Engineer: The target is DNA polymerase III subunit chi from Sphingomonadales.

Target sequence: MRVDFYQLSRDPAESALALIAGKVAENGERLLVVSGDLAQRQRICQALWSAGPESFLANGFAGEGNEDRQPILLSDAPDPVNGARFMAIADGQWREGERAFTRTFFLFDDTTLQHARDTWRMLRTRDGVEHHYWKQEGGRWVQAG

Starting minibinder: MKDSDKFRVAIFSEDGKGKVKTEPKTVTLKELKELVKQGLDLEVAKLDKNGEPKYYIRVFNEKKNGKFTWDEVKKKLEEAKNQ

Predicted starting complex, target first:
Amino acid sequence: MRVDFYQLSRDPAESALALIAGKVAENGERLLVVSGDLAQRQRICQALWSAGPESFLANGFAGEGNEDRQPILLSDAPDPVNGARFMAIADGQWREGERAFTRTFFLFDDTTLQHARDTWRMLRTRDGVEHHYWKQEGGRWVQAG
Amino acid sequence: MKDSDKFRVAIFSEDGKGKVKTEPKTVTLKELKELVKQGLDLEVAKLDKNGEPKYYIRVFNEKKNGKFTWDEVKKKLEEAKNQ
């Protein structure tokens, strides 16, 4: 299992998620996006549809039907009803599904930084977990651990 | 809605292995009507003059629900515009 920690500073989560989701889609994979905040899920939905003239990322909400057909599913729970093997956590609150995801993108900011540090320490104690840390410097994502 | 209006659509289909595929493209009003008439499953965004999505709808034709008519899709677009 791989976990990538993305420390948000300059851009909101939905901007980073549009980039992440675009890369996941280019690889023919599905994505589960998790946030407990409905307003954030709505902003993410619009950002995915507005990702650019050549990048329209279809998506739907858990509980609104046709979940199993969505390449990107927006949910408040780590339940990959769309068959996603990749998860993005948008609200900085660590969550785990019943089965491990191939890769989890864990987005956090200054308000959730301590929780992200605690999560990093917890994952370090697990066998078979690879984790990487990215932060945004000068408008670029730079690996910092 | 005008003939000059543009829409960005994702067309949902299934490949021979049952996987759902989406095909994005920009279409005119006439082309959108044809996609709806064909009974395709769509996510549709209405674009502004700068090509940016302003509002959007989802059109999924389930067997028990039948197929959406153009009048029904048009109503969904108007409802989304007013939100």

Analyst: All structures and binding outcomes here are computed predictions, not measurements.

Engineer: True or false: the binder mutant V9I+V20L+D41L is predicted to outperform the starting design.

Analyst: False, it would underperform badly. Binder V9 originally grazes target F56, while binder V20 lies against target R69 and loop residue D41 forms a salt bridge with it. Leucine cannot pair with that charge, which may contribute, but the mutant has no reliable modelled placement to inspect.

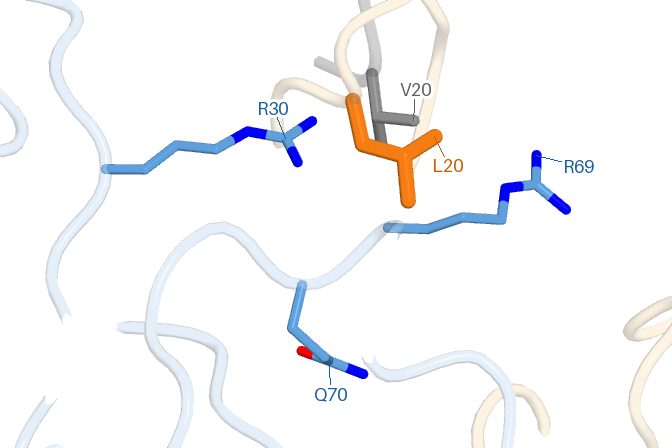
Binder V20L near target R30, R69 and Q70, with the old side chain gray, the new orange and target residues blue. Only one of the repeated predictions is pictured each time, with dashes for its possible hydrogen bonds; the text goes by what most predictions agree on, which may be fewer bonds.

Engineer: Does F12I+E43Q+K54Q weaken predicted binding?

Analyst: No, it is predicted to be far stronger, making this the best design so far. On the binder's strands, I12 keeps target A58 and P71, and Q43 keeps hydrogen bonds to target W49, Q70 and the N59 backbone. A neutral amide may suit that partly hydrophobic site better than a charge. Binder position 54 makes no lasting contact either way. Binder E14 and K19 gain salt bridges to target R30 and E29, though no single mutation can be credited.

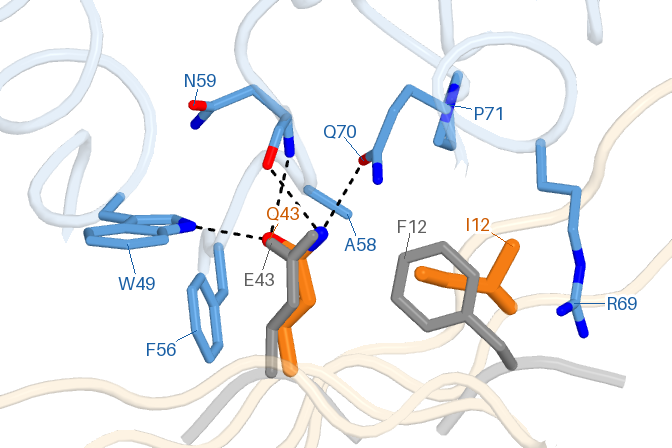
Binder E43Q and F12I with target W49, A58, N59, Q70 and P71.

Engineer: Can you tell me whether adding I12F+Q43T+Y56K makes a weaker predicted binder?

Analyst: Yes, a weaker one. Binder T43 touches target W49 but lacks the glutamine's hydrogen bonds, perhaps being too short. Binder K56 loses the tyrosine's contacts with target F56 and S50, and binder F12 meets target R69 instead of A58 and P71.

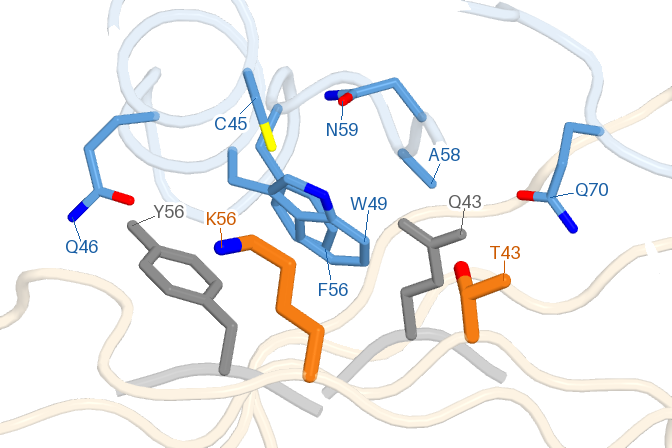
Binder Q43T and Y56K with target W49, F56, N59 and Q70.

Engineer: True or false: Y56R+R58I+E62V is expected to beat the best design so far.

Analyst: True, and these mutations carry forward. On binder strand 4, R56 lies against target W49 and F56 as tyrosine did, and takes over the hydrogen bond to the target N59 backbone from binder R58. Arginine plausibly suits this spot because it can rest against aromatic rings while donating hydrogen bonds. Binder I58 and V62 only skim the target.

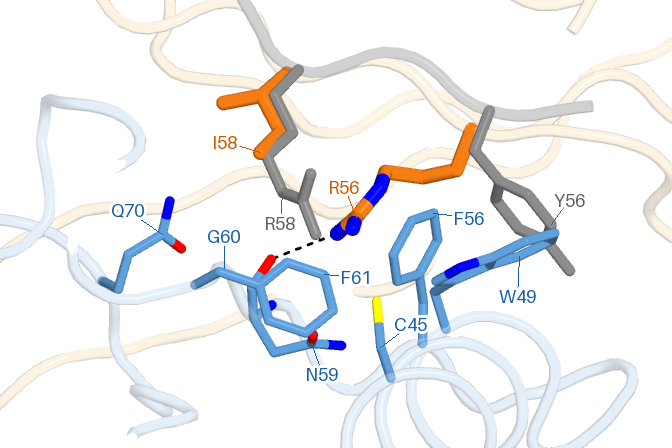
Binder Y56R and R58I with target W49, F56 and N59.

Engineer: Does R8F+P24S weaken modelled binding?

Analyst: Yes, greatly. On binder strand 1, R8 hydrogen-bonds to the target P53 backbone. Phenylalanine cannot, and instead rests against target E54, S55 and F56. Binder S24 trades proline's contacts with target E54 and S55 for a bond to the target F56 backbone, apparently without compensating.

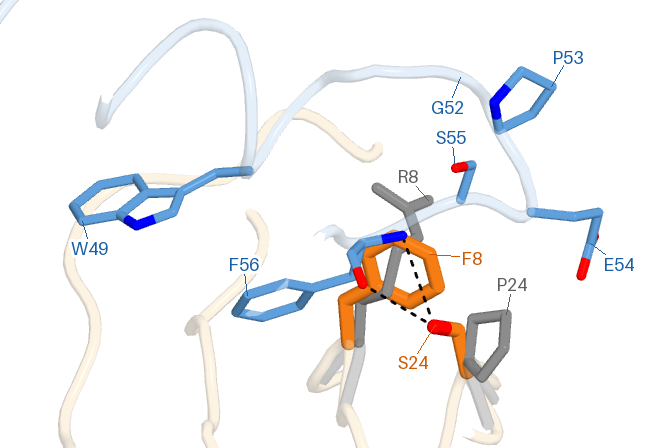
Binder R8F and P24S with target P53, E54, S55 and F56.

Engineer: I wonder whether P24V+V62R makes a weaker binder in the predictions.

Analyst: Not weaker; stronger, in fact, so it becomes the best design so far. On binder strand 2, V24 touches target S55 and F56 rather than E54 and S55, possibly covering the aromatic ring better. Binder R8 adds a bond to the target G52 backbone, while binder R62 finds no consistent partner.

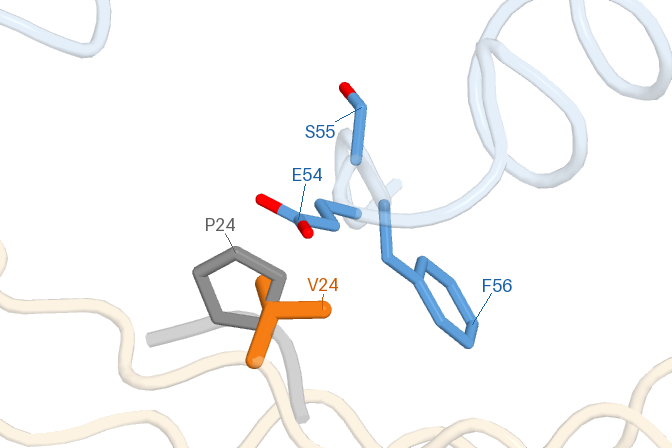
Binder P24V with target E54, S55 and F56.

Engineer: True or false: R8P+I12E would improve predicted binding.

Analyst: False, it would fall far behind. Binder P8 still touches target P53 but cannot donate arginine's hydrogen bonds to the target G52 and P53 backbone. Binder E12 meets target P71 instead of A58, bringing a probably unwelcome charge to a nonpolar patch.

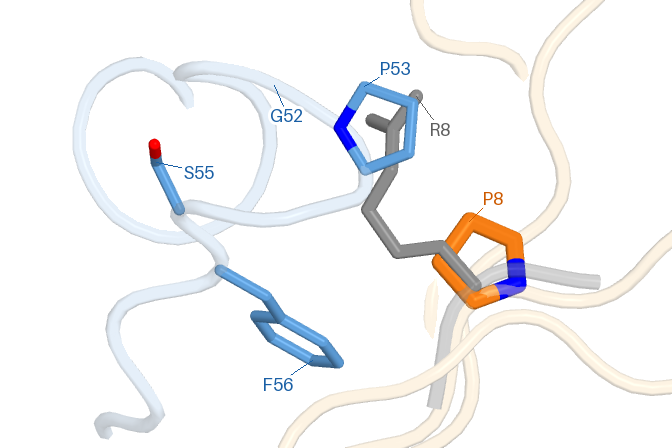
Binder R8P with target G52, P53 and F56.

Engineer: Does A45V+Q54R+F60S lower the expected affinity?

Analyst: Yes, it does. Binder loop residue F60 covers target N66, R69 and Q70, whereas the small serine merely brushes N66. Binder V45 adds target F56 to its W49 contact, but binder R8 loses its bonds to the target backbone. Either loss could matter. Binder position 54 stays peripheral.

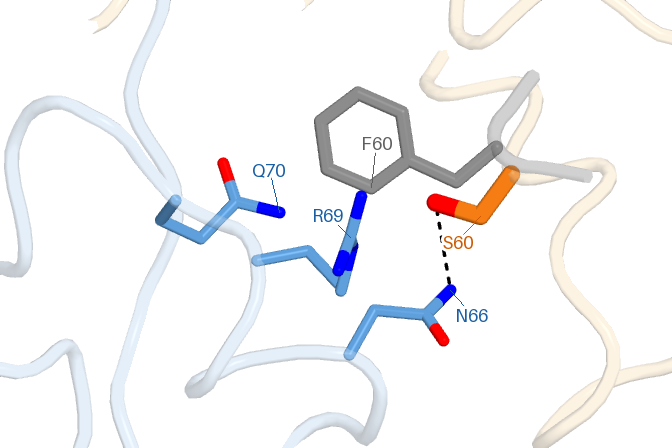
Binder F60S with target N66, R69 and Q70.

Engineer: Can you say whether Q43N+Q54K+E72D is predicted to bind more weakly?

Analyst: Yes, more weakly. Binder N43 still sits against target F56 and A58 but loses the bonds to target Q70 and the N59 backbone. Asparagine is one carbon shorter, so reach is a likely cause, especially as binder positions 54 and 72 hardly engage the target.

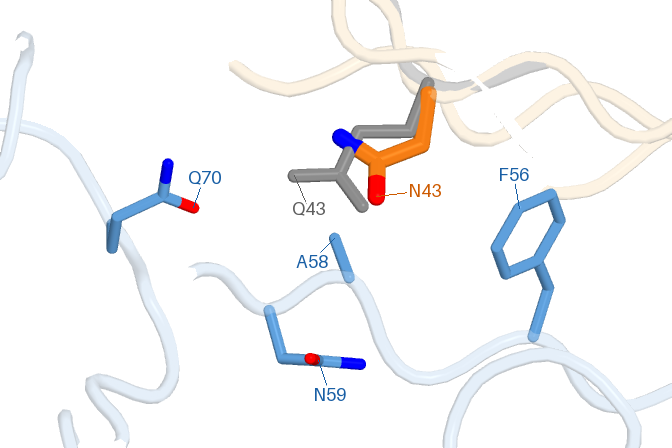
Binder Q43N with target F56, A58, N59 and Q70.

Engineer: True or false: D41E+R56Y is predicted to outperform the best design so far.

Analyst: False, it would underperform by a wide margin. Binder E41 preserves the salt bridge to target R69. Binder Y56 touches target C45 and W49 but gives up target F56 and the N59 backbone bond, making it the likelier cause.

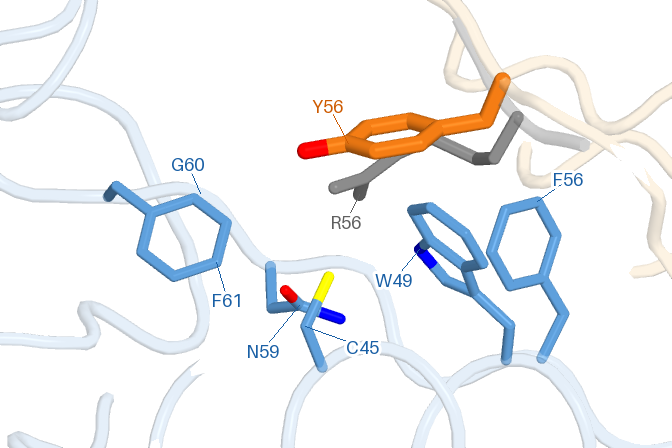
Binder R56Y with target C45, W49, F56 and N59.

Engineer: Does Q43H+R56Y+W70L weaken computed binding?

Analyst: Yes, severely. Binder H43 keeps a hydrogen bond to target Q70, but neither it nor binder Y56 bonds to the target N59 backbone, which may leave those polar groups unsatisfied. Binder position 70, in a helix, has no stable target contact before or after.

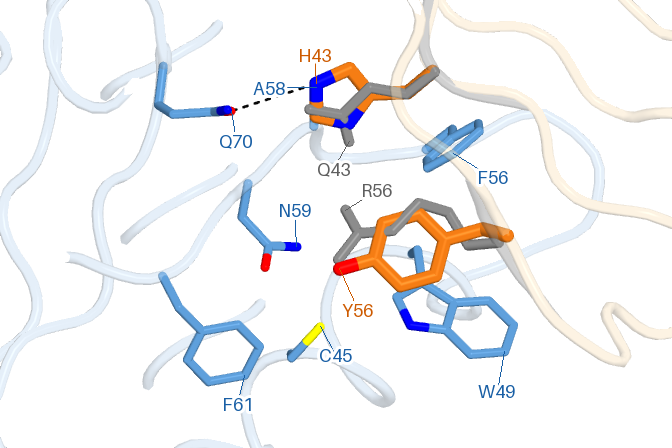
Binder Q43H and R56Y with target W49, F56, N59 and Q70.

Engineer: I wonder if R56Y+I58K+F68I is expected to be a weaker binder.

Analyst: Yes, far weaker. Binder K58 gains a salt bridge to target E64, yet binder Y56 retains only target W49 among the arginine's partners. Binder R62 also comes near target R69, where like charges may repel. Binder position 68 stays out of the interface.

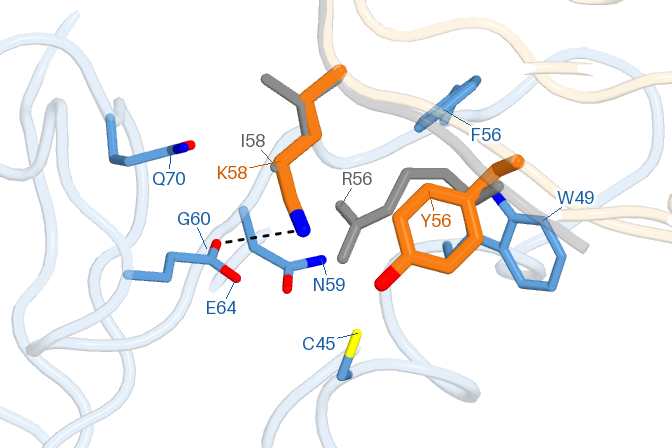
Binder R56Y and I58K with target W49, F56, N59 and E64.

Engineer: True or false: R8D+E14F+V44I would strengthen modelled binding.

Analyst: False, it would be much weaker, and the binder shifts position. Binder D8 loses the bonds to the target G52 and P53 backbone, whose carbonyls would offer a carboxylate little. Binder F14 touches target R30 and R69 but forfeits the R30 salt bridge. Binder position 44 still only grazes target F56.

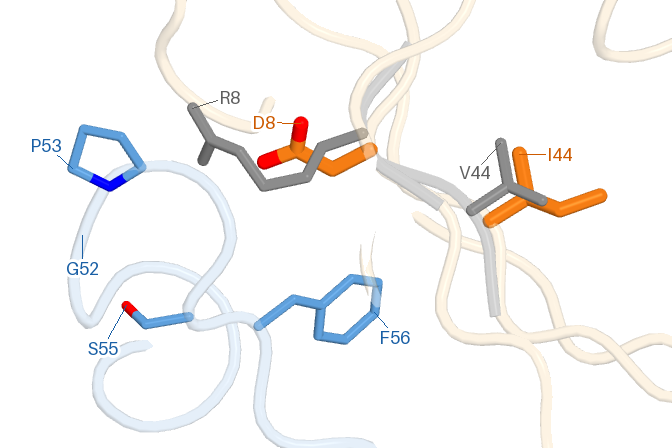
Binder R8D and V44I with target G52, P53 and F56.

Engineer: Does G18Q+D41F+F60K make a weaker predicted binder?

Analyst: Yes, weaker. Binder Q18 loses glycine's backbone hydrogen bond to target R30. Binder F41 leans on target N66 and R69 without the salt bridge, and binder K60 abandons most of the phenylalanine's contacts. Each mutation removes something, so the cost may be shared.

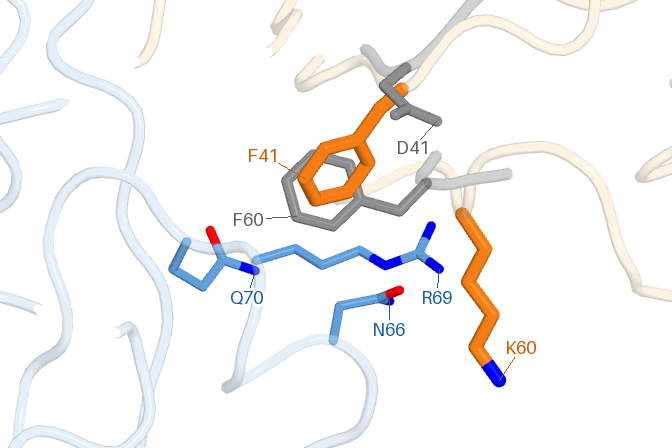
Binder F60K and D41F with target N66, R69 and Q70.

Engineer: Can you tell me if V24P+R56K+E72D reduces predicted affinity?

Analyst: Yes, it does. Binder P24 touches target E54 in place of F56, and binder D72 remains uninvolved. Binder K56 keeps target W49, F56 and the N59 backbone bond, so its contacts reveal no defect. The proline could contribute, as could a lost bond between binder G18 and target R30.

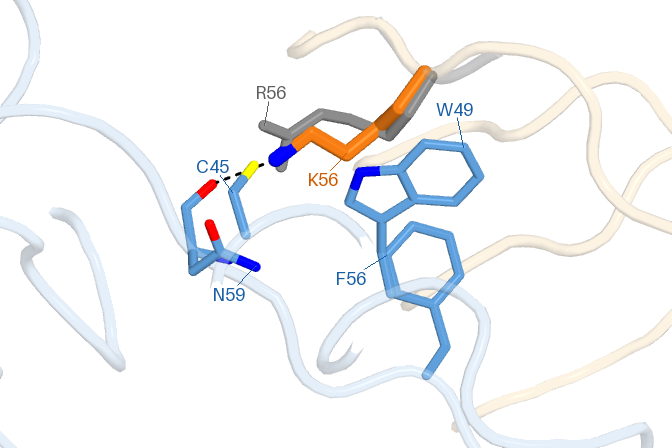
Binder R56K with target W49, F56 and N59.

Engineer: True or false: R8L+R56M is expected to bind better than the best design so far.

Analyst: False, far worse. Binder L8 keeps target F56 and binder M56 keeps target W49, but neither side chain can supply arginine's hydrogen bonds to the target backbone. Hydrophobic contact alone seems insufficient here.

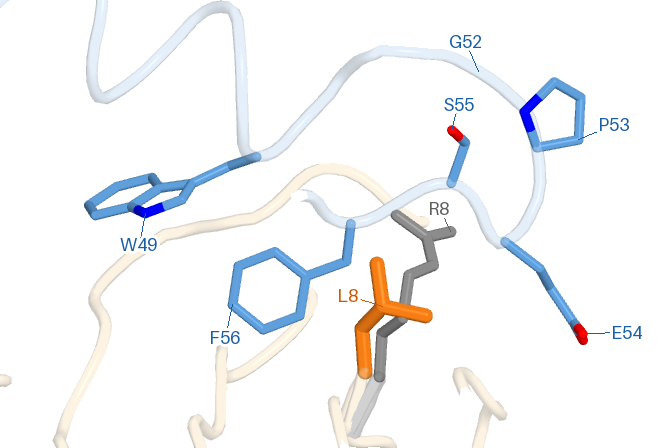
Binder R8L with target G52, P53 and F56.

Engineer: Does R8K+V9I+R56Q weaken binding in the predictions?

Analyst: Yes, sharply. Binder K8 bonds to the backbone of target P53 but not G52, perhaps lacking the span of arginine's broad tip. Binder Q56 keeps only target W49, and binder Q43 loses its bond to target Q70. Binder position 9 remains marginal.

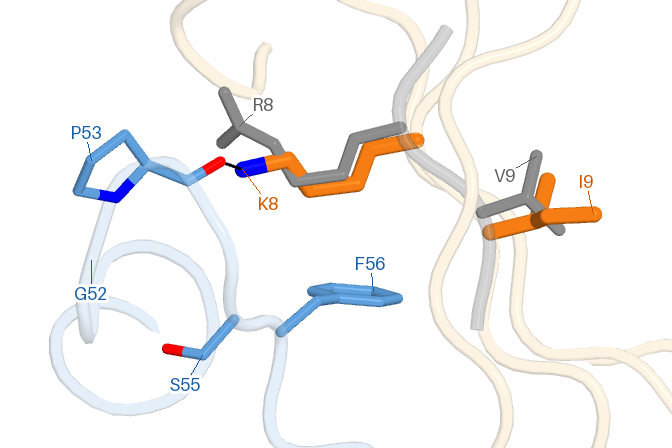
Binder R8K and V9I with target G52, P53 and F56.

Engineer: I wonder whether E14D+R56Y gives weaker computed binding.

Analyst: Yes, much weaker. Binder D14, though shorter, maintains the salt bridge with target R30. Binder Y56 again loses target F56 and the N59 backbone bond, which points toward the tyrosine without isolating it.

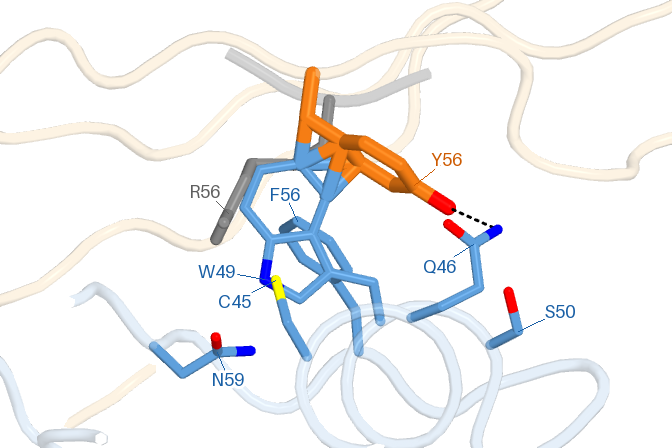
Binder R56Y with target W49, F56 and N59.

Engineer: True or false: R56K+K63G+F68I is predicted to outperform the best design so far.

Analyst: False, it would underperform. Binder K56 again preserves arginine's partners, and binder I68 makes no persistent contact. Binder G63 removes a loop salt bridge to target D68, a plausible cost, although lysine may also be an imperfect substitute at binder position 56.

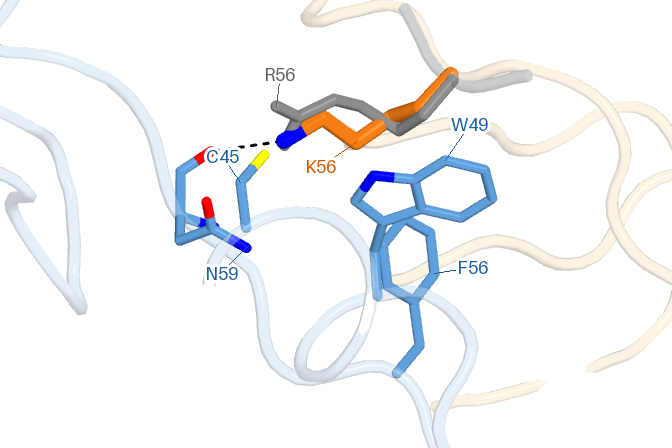
Binder R56K with target C45, W49, F56 and N59.

Engineer: Which design is best overall?

Analyst: The one carrying F12I+P24V+E43Q+K54Q+Y56R+R58I+E62R. It has a confidently modelled interface and is predicted to bind far better than the start.

Its sequence: MKDSDKFRVAIISEDGKGKVKTEVKTVTLKELKELVKQGLDLQVAKLDKNGEPQYRIIVFNRKKNGKFTWDEVKKKLEEAKNQ

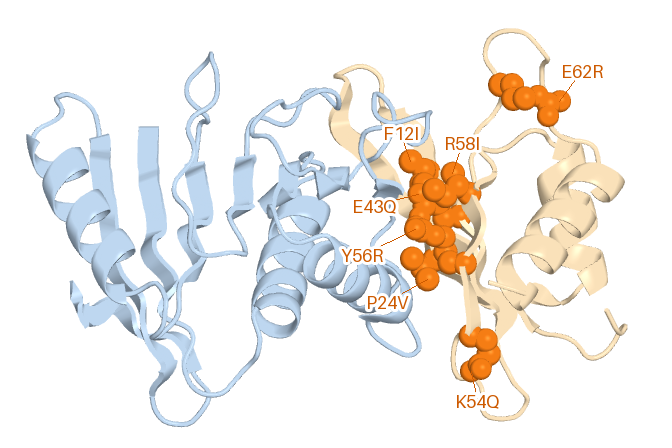
The final complex, with the target pale blue, the binder pale orange and side chains that differ from the start as orange spheres.

Engineer: What does this target want from a binder?

Analyst: The mutations come in groups, so individual preferences are inferences. The predictions favor covering target W49 and F56 while hydrogen-bonding to the nearby backbone. That means arginine at binder position 8 for target G52 and P53, arginine at binder position 56 for target N59, and glutamine at binder position 43 for target N59 and Q70.

Around that core, they favor compact nonpolar side chains: binder A10 and V24 on target F56, binder I12 on target A58, and binder A45 on target W49. The larger binder F60 covers target N66, R69 and Q70. Complementary charges complete the interface, with binder E14, K19, D41 and K63 meeting target R30, E29, R69 and D68, respectively.

The predictions argue against replacing binder R8, even with lysine, shortening binder Q43, losing the binder F60 ring or removing those salt bridges. Once binder R58 is gone, they also disfavor tyrosine, methionine or glutamine at binder position 56. Mutants with lysine there keep the backbone bond and lose less, but arginine remains the favored choice.